# Mutating a nanobody against a PqqD family chaperone

The target is a PqqD family peptide modification chaperone from Pontixanthobacter, possibly a single domain of it: MSAIRKASGEFIETDVDDETIIVSLASGELFSVKETGLAIWKLIDGSRDRGQLITALSAAYSVDETEIAYDIDAFLTDAARAGLLA

The starting binder is a nanobody, numbered sequentially along its chain: QVQLVETGGGLVQAGGSLRLSCVASGGTFDILRMGWFRQAPGKERDFVAGIIWSDGRTYYQDSVKGRFTISRDNAKNTVYLQMNSLKPEDTAVYYCKANPPYLENPNVLHGVWGRGTLVTVSS

This is the structural model for those sequences.
């Protein structure tokens, strides 16, 4: 499974307090990401496939891998729809 | 304001079955996922099953896999939990949860919880 990558040239991002604001360059849409979504977003650095994301987040939060997989797949579906993944 | 209402809880004998329903109402919202959690007396709320709304992918806690089935009705904004081969350890208040997209409305990332429905499984 290929590592999951952000579409780096397709958006800009800025940290504000406890969240990250992302602006799509293609659509001009503004997104805000915090809490669990932000933790997932920060782990997507081009070095991890889906399974590695699940393992990393499960270890960091001491949460069952099935629940983490549910969170990660939902996030990836959302991020892919927003055009933020390569 | 979105509200979730669970129905279908009750008392059932071990080995029996129940079907829980959860209806989302009270406005328009974009559902990213819906799922079921449960809380037994003196315990923390645990994940039971979840479904990703767009494609129907399902997720189950190991202890319920093969016995419980989550399903959805997109037209009714409803999720179901078919609970078969029930055991006394399944006794809990079952909660429905709905989550909006992570990336469209940051203030609702925690999702919306229902009020819960009690399931009691007697031996």
């Amino acid at each position: 499974m290929s590592a999951i990558r952000k579409a780096s040239g397709e958006f800009i991002e800025t940290d504000v307090d406890d969240e990250t604001i992302i602006v799509s360059l293609a659509s001009g849409e503004l997104f805000s990401v915090k809490e669990t979504g932000l933790a997932i977003w920060k782990l997507i650095d081009g070095s991890r496939d889906r399974g590695q994301l699940i393992t990393a987040l499960s270890a960091a939060y001491s949460v069952d891998e099935t629940e983490i997989a549910y969170d990660i797949d939902a996030f990836l579906t959302d991020a892919a729809r927003a055009g933020l993944l390569a | 304001q979105v509200q979730l209402v669970e129905t279908g809880g009750g008392l059932v004998q071990a080995g029996g079955s129940l079907r829980l329903s959860c209806v989302a109402s009270g406005g328009t919202f974009d559902i990213l996922r819906m799922g079921w959690f449960r809380q037994a007396p003196g315990k923390e709320r645990d994940f039971v099953a979840g479904i990703i709304w767009s494609d129907g992918r399902t997720y189950y806690q190991d202890s319920v896999k093969g016995r419980f089935t989550i399903s959805r009705d997109n037209a009714k904004n409803t999720v179901y939990l078919q609970m078969n081969s029930l055991k006394p350890e399944d006794t809990a208040v079952y909660y429905c949860k709905a989550n909006p997209p992570y990336l469209e409305n940051p203030n609702v990332l925690h999702g919306v919880w229902g009020r819960g429905t009690l399931v009691t499984v007697s031996s």

All structures and outcomes here are computed predictions, plausible but untested by experiment.

## Design 1: L32H/P101S

It would seem that L32H/P101S leaves predicted affinity for the target higher. The binder's Leu32, in CDR1, rests against the target's Ala74 and Asp78, while its Pro101, in CDR3, only grazes Asp78. Histidine and serine each form a hydrogen bond with that aspartate, although the binder's Leu103 loses its backbone bond to it. Polar partners probably suit the carboxylate better, but neither mutation can be credited alone. This design becomes the current lead.

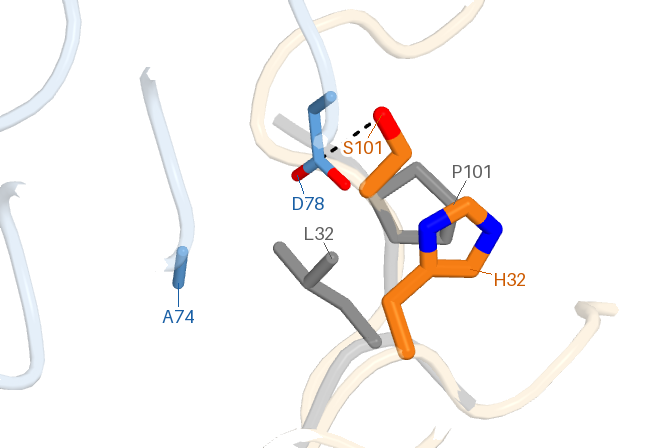
L32H/P101S beside the target's Ala74 and Asp78, with old side chains gray, new ones orange and target residues blue. These views use one predicted model apiece and draw its polar contacts as dashes; a bond that most other predictions lack is treated as absent in the text.

## Design 2: L103V/P106R

Here L103V/P106R, in CDR3, is examined. Modelled binding is essentially unaffected. Valine keeps leucine's contacts with the target's Phe31, Phe75, Asp78, Ala79 and Leu84, and adds Val33. Arginine keeps proline's contact with the target's Leu30 but loses Ser32. The largely hydrophobic patch around binder position 103 appears to accept either aliphatic residue. The current lead stays.

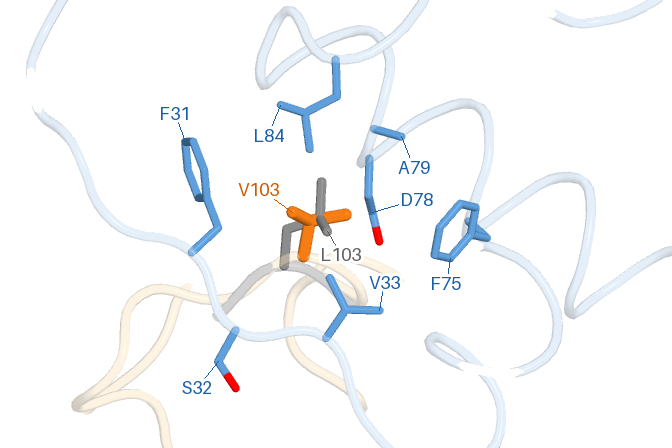
L103V near the target's Phe31, Val33, Phe75 and Leu84.

## Design 3: L103F

With L103F installed, the nanobody is predicted to be a superior binder. Phenylalanine retains all of leucine's contacts and also reaches the target's Ile22, Val33 and Trp41. The larger ring probably fills this hydrophobic pocket more completely, outweighing the hydrogen bonds lost from the binder's Ser101 and Tyr102. L103F joins the current lead.

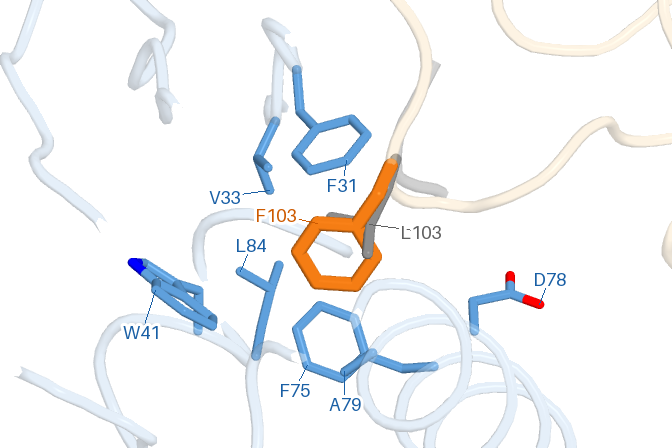
L103F among the target's Phe31, Val33, Trp41, Phe75 and Leu84.

## Design 4: I52L

I52L, in CDR2, seems to leave predicted affinity about where it was. Both isomers lie against the target's helical residues Tyr70, Asp73 and Ala74, so the position of the side-chain branch apparently matters little. A salt bridge appears between the binder's Arg33 and the target's Asp71, without evident benefit. The current lead keeps isoleucine.

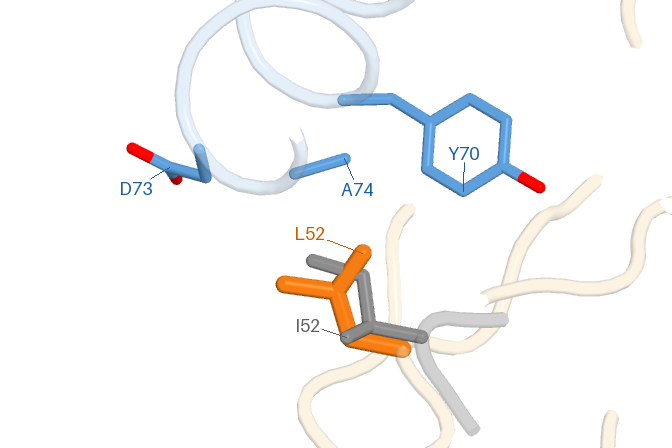
I52L beside the target's Tyr70, Asp73 and Ala74.

## Design 5: F103K

Next comes F103K, which greatly diminishes computed binding. Of phenylalanine's pocket contacts, lysine keeps only the target's Phe31, and it forms a salt bridge with the target's Glu29 instead. A charged amine is costly to bury, and the new ion pair evidently cannot make up for the vacated pocket. Phe103 stays in the current lead.

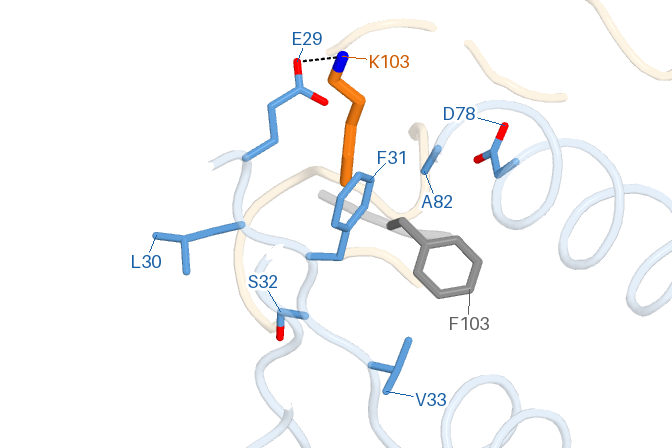
F103K with the target's Glu29, Phe31, Val33 and Asp78.

## Design 6: Y102R

With Y102R in CDR3, the nanobody is expected to be a far inferior binder. Tyrosine nestles against the target's Gly37, Ala74 and Phe75, and its backbone hydrogen-bonds to Asp78. The arginine variant cannot be placed reliably on the target, so its contacts are unknown. A long, charged side chain plausibly fits this nonpolar surface poorly. The mutation is dropped.

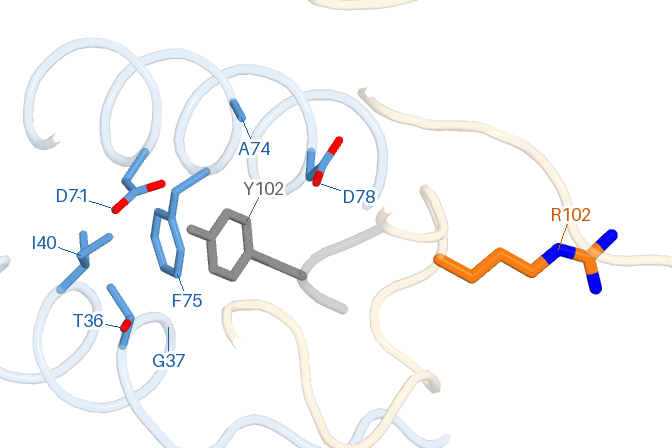
Y102R laid onto the earlier design's pose, near the target's Gly37, Ala74, Phe75 and Asp78.

## Design 7: S101T

It would seem that S101T lowers predicted affinity. Like serine, threonine touches the target's Asp78, and it adds a hydrogen bond there. The binder's Tyr102 also regains a hydrogen bond to the target's Asp71. These contacts do not explain the decline, though the extra methyl group may be awkward for the loop. The current lead keeps Ser101.

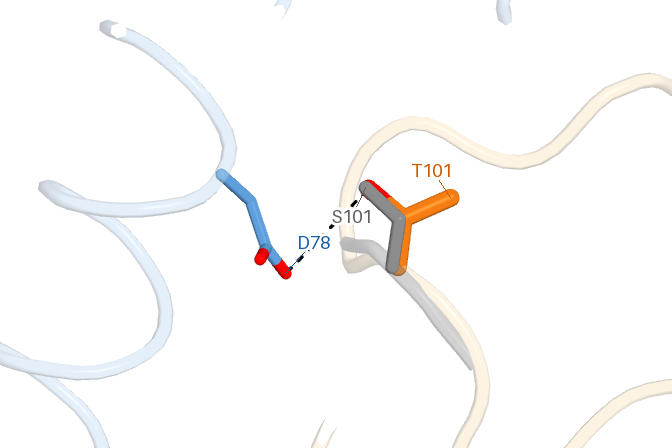
S101T beside the target's Asp78.

## Design 8: Y102N

Here Y102N is examined, and modelled binding is diminished by it. Asparagine preserves the backbone bond to the target's Asp78 and the contact with Phe75, and makes another hydrogen bond to Asp78. However, it no longer reaches the target's Gly37 or Ala74. The surface covered by the ring seems to be worth more than the added polar bond. The current lead is unchanged.

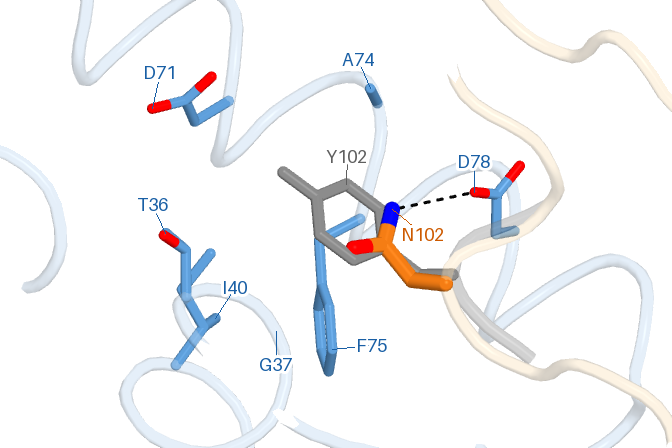
Y102N near the target's Gly37, Ala74, Phe75 and Asp78.

## Design 9: G50N

With G50N in CDR2, the nanobody is predicted to be a much poorer binder. The binder's Gly50 only brushes the target's Tyr70, and the asparagine variant yields no trustworthy arrangement of the complex. Having no side chain, glycine may leave room that the tyrosine needs. It remains in the current lead.

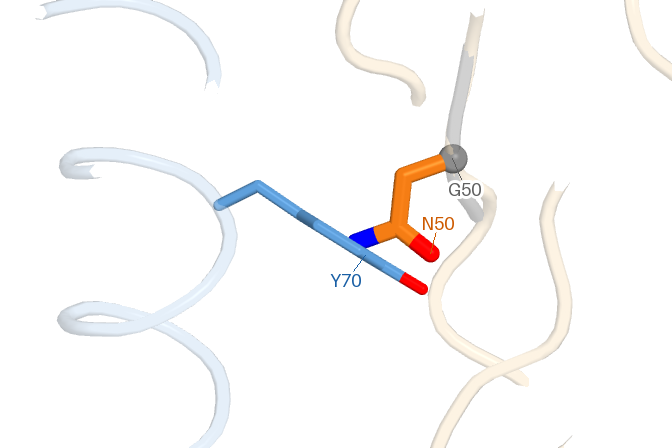
G50N laid onto the earlier design's pose, beside the target's Tyr70.

## Design 10: Y102F/E104T

Y102F/E104T appears to leave predicted affinity higher. Phenylalanine preserves tyrosine's contacts and its backbone bond to the target's Asp78, and now also lies against Asp71 and Asp78. At binder position 104, threonine keeps glutamate's backbone-to-backbone hydrogen bond with the target's Ser32, on a strand. The ring may settle better without its hydroxyl, or shedding a negative charge may help near an acidic surface. The two effects cannot be separated, and both mutations enter the current lead.

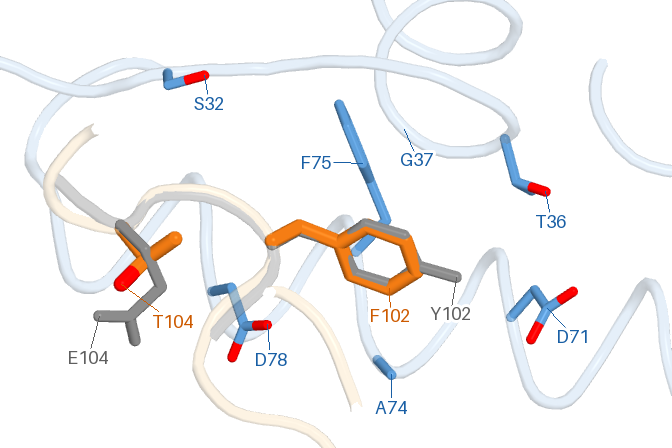
Y102F/E104T with the target's Ser32, Gly37, Asp71, Ala74, Phe75 and Asp78.

## Design 11: H32Y/I52L

The pair H32Y/I52L diminishes computed binding. Tyrosine still touches the target's Asp78 but lacks histidine's hydrogen bond to it, while leucine repeats isoleucine's contacts with the target's Tyr70, Asp73 and Ala74. Because I52L alone was neutral in an earlier background, H32Y is the likelier cause. Neither mutation is kept.

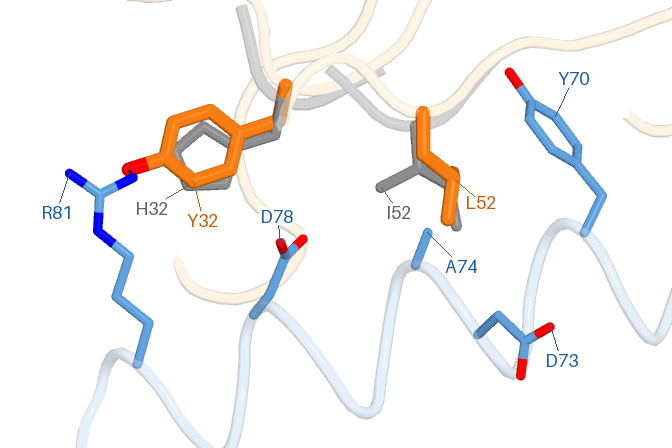
H32Y/I52L near the target's Tyr70, Asp73, Ala74, Asp78 and Arg81.

## Design 12: H32Y/H110N

With H32Y/H110N installed, the nanobody is expected to be an inferior binder. Tyrosine again gives up the hydrogen bond to the target's Asp78, though it now reaches Arg81. In CDR3, asparagine trades histidine's contact with the target's Lys34 for a hydrogen bond to Glu35. The shared loss in both H32Y designs suggests that histidine's bond matters, although H110N may contribute. The current lead stands.

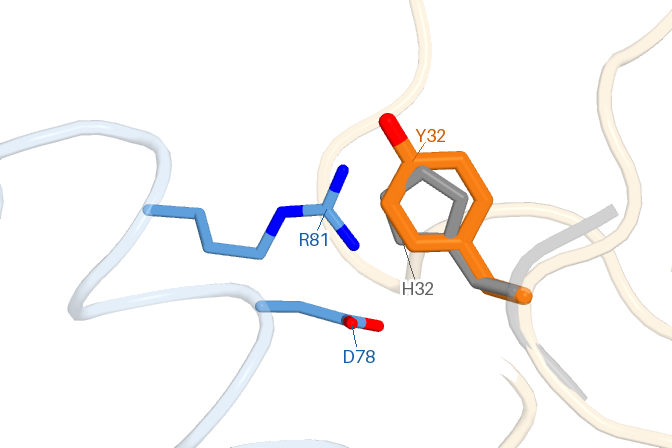
H32Y beside the target's Asp78 and Arg81.

## Design 13: G50M

It would seem that G50M leaves predicted affinity far lower. Where the binder's glycine sits just within reach of the target's Tyr70, methionine gives no dependable model of the complex. A polar and a hydrophobic replacement have now fared alike, which points to lack of space more than to chemistry. Gly50 is retained.

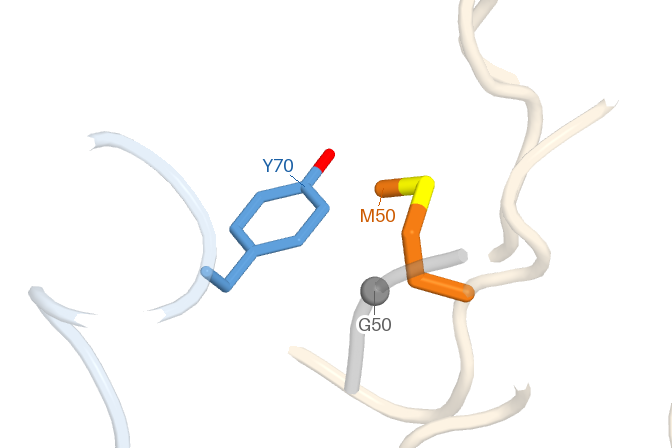
G50M beside the target's Tyr70.

## Design 14: H32E/F103M

Here H32E/F103M is examined. Modelled binding is sharply diminished. Glutamate replaces histidine's hydrogen bond with a negative charge close to the target's Asp78, where repulsion is likely. Methionine occupies much of the pocket but falls short of the target's Ile22 and Trp41, both of which phenylalanine reaches. Either change could be costly, and neither is carried forward.

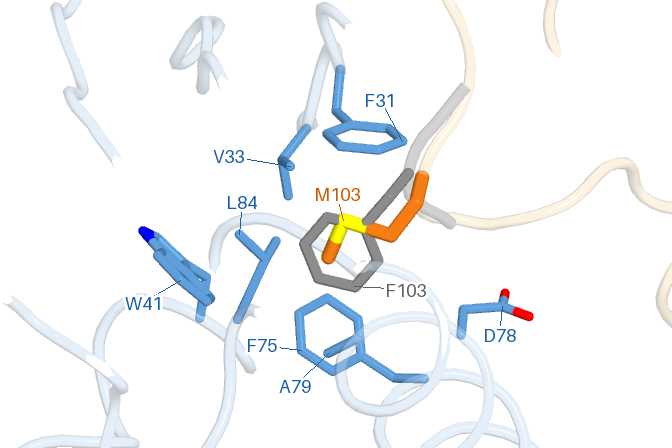
F103M among the target's Phe31, Val33, Trp41, Phe75 and Leu84.

## Design 15: G111S

With G111S in CDR3, the nanobody is predicted to be a roughly equivalent binder. Neither glycine nor serine makes lasting contact with the target, so the new hydroxyl has no evident partner across the interface. Unlike the binder's Gly50, this glycine seems to have room for a small side chain. The current lead is unchanged.

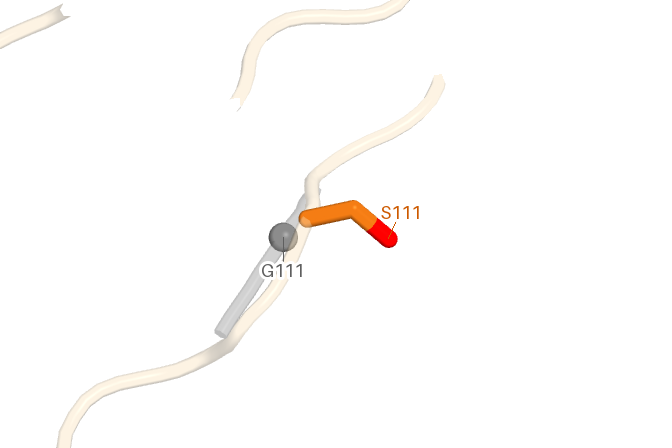
G111S, with no target residue close enough to be drawn.

## Design 16: H32L/S101A

H32L/S101A seems to leave predicted affinity much lower. Leucine touches the target's Ala74 and Asp78 but cannot supply histidine's hydrogen bond, and alanine scarcely reaches Asp78. The binder's Thr104 also loses its backbone bond to the target's Ser32. The result mirrors the first design and supports keeping polar groups beside Asp78, again without separating the two positions. Both mutations are discarded.

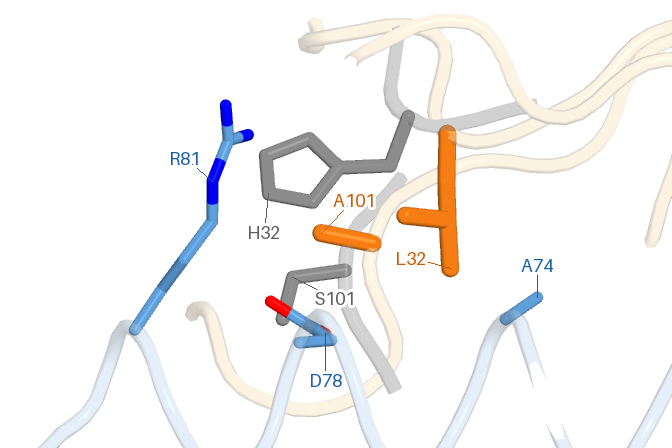
H32L/S101A near the target's Ala74, Asp78 and Arg81.

## Design 17: F103R/T104D

Next is F103R/T104D, which strongly diminishes computed binding. Like lysine before it, arginine forsakes most of the pocket, touching the target's Phe31 and forming a salt bridge with Glu29. Aspartate loses threonine's backbone bond to the target's Ser32. The binder shifts, and its Phe102 leaves the target's Gly37, Asp71 and Ala74. The likeness to F103K implicates charge at position 103, but T104D may add to the loss. The current lead stays.

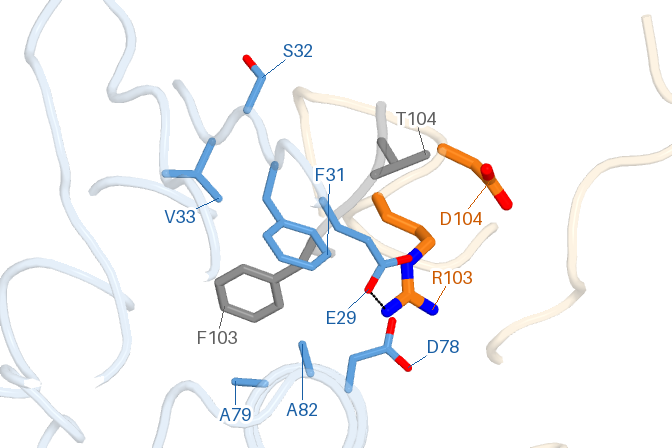
F103R/T104D with the target's Glu29, Phe31, Ser32, Val33 and Asp78.

## Design 18: P100I/F103L

With P100I/F103L installed, the nanobody is expected to be a far weaker binder. The binder's Pro100 only skims the target's Asp78, while its Phe103 fills the pocket. In the variant, the binder sits differently and neither new residue holds a steady contact. Leucine occupied the pocket in earlier designs, so the shift may stem from losing proline's constraint on CDR3, although P100I is never tried alone. Neither mutation is adopted.

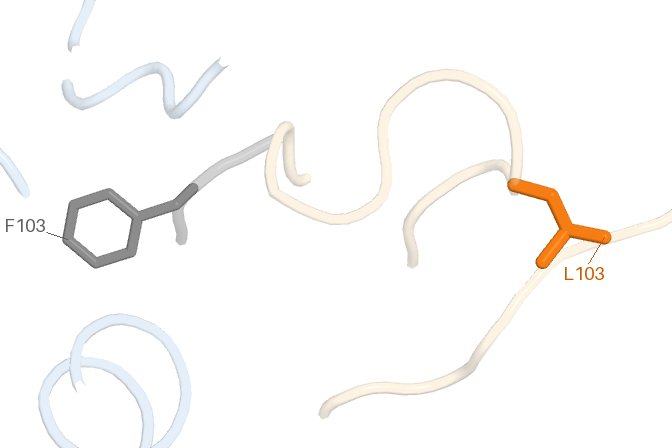
F103L, with the old binder laid onto the new pose and no target residue close enough to be drawn.

## Design 19: F102N/F103W

It would seem that F102N/F103W leaves predicted affinity far lower. The model finds no convincing placement once both phenylalanines are replaced, one from the surface around the target's Ala74 and the other from the pocket. Asparagine at binder position 102 was already unfavorable, and tryptophan may be too bulky for the pocket, but their shares are unknown. The current lead is retained.

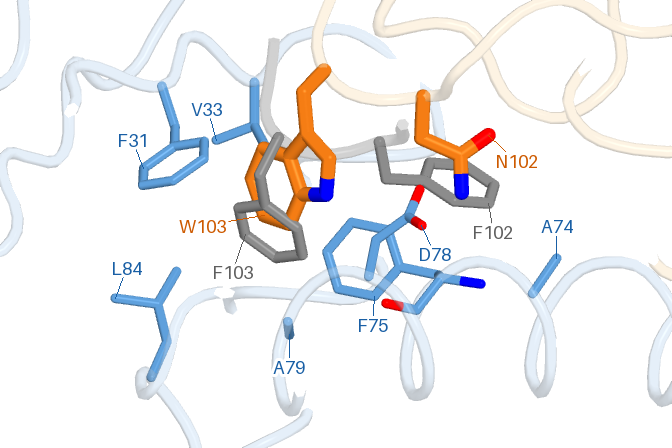
F102N/F103W with the target's Phe31, Val33, Ala74, Phe75, Asp78 and Leu84.

## The final design

The best design overall is design 10, which carries L32H/P101S/Y102F/L103F/E104T. It is predicted to bind far better than the starting nanobody, and its interface is modelled with confidence.

Its sequence is: QVQLVETGGGLVQAGGSLRLSCVASGGTFDIHRMGWFRQAPGKERDFVAGIIWSDGRTYYQDSVKGRFTISRDNAKNTVYLQMNSLKPEDTAVYYCKANPSFFTNPNVLHGVWGRGTLVTVSS

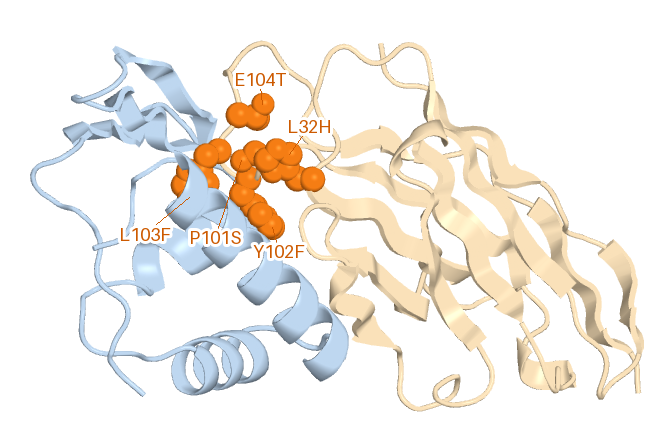
The whole final complex, with the target pale blue, the binder pale orange and side chains that differ from the start as orange spheres.

## What this target wants from a binder

The predictions favor two adjacent aromatic rings in CDR3. The binder's Phe103 fills the pocket lined by the target's Ile22, Phe31, Val33, Trp41, Phe75, Ala79 and Leu84, while its Phe102 covers the target's Gly37, Ala74 and Phe75. Around the target's Asp78, they favor histidine at binder position 32 as a hydrogen-bond partner and a small serine at 101. Thr104 pairs with the target's Ser32 through its backbone, and Pro100 is probably worth keeping for loop shape.

The rest of the modelled interface is largely inherited. The binder's Arg33, Met34, Phe47, Ile52 and Tyr59 surround the target's Tyr70, and its Arg57 and Tyr59 make polar bonds to the target's Asp73. Of these positions only 52 is varied, and isoleucine and leucine serve about equally there.

The predictions disfavor positive charge at binder position 102 or 103, a small polar residue at 102, threonine at 101, and replacing Gly50 with something bulkier. Tyrosine, leucine and glutamate at 32 also look unfavorable, though the evidence comes from paired mutations. An extra hydrogen bond or salt bridge is not expected to repay the loss of well-fitted hydrophobic contact on this target.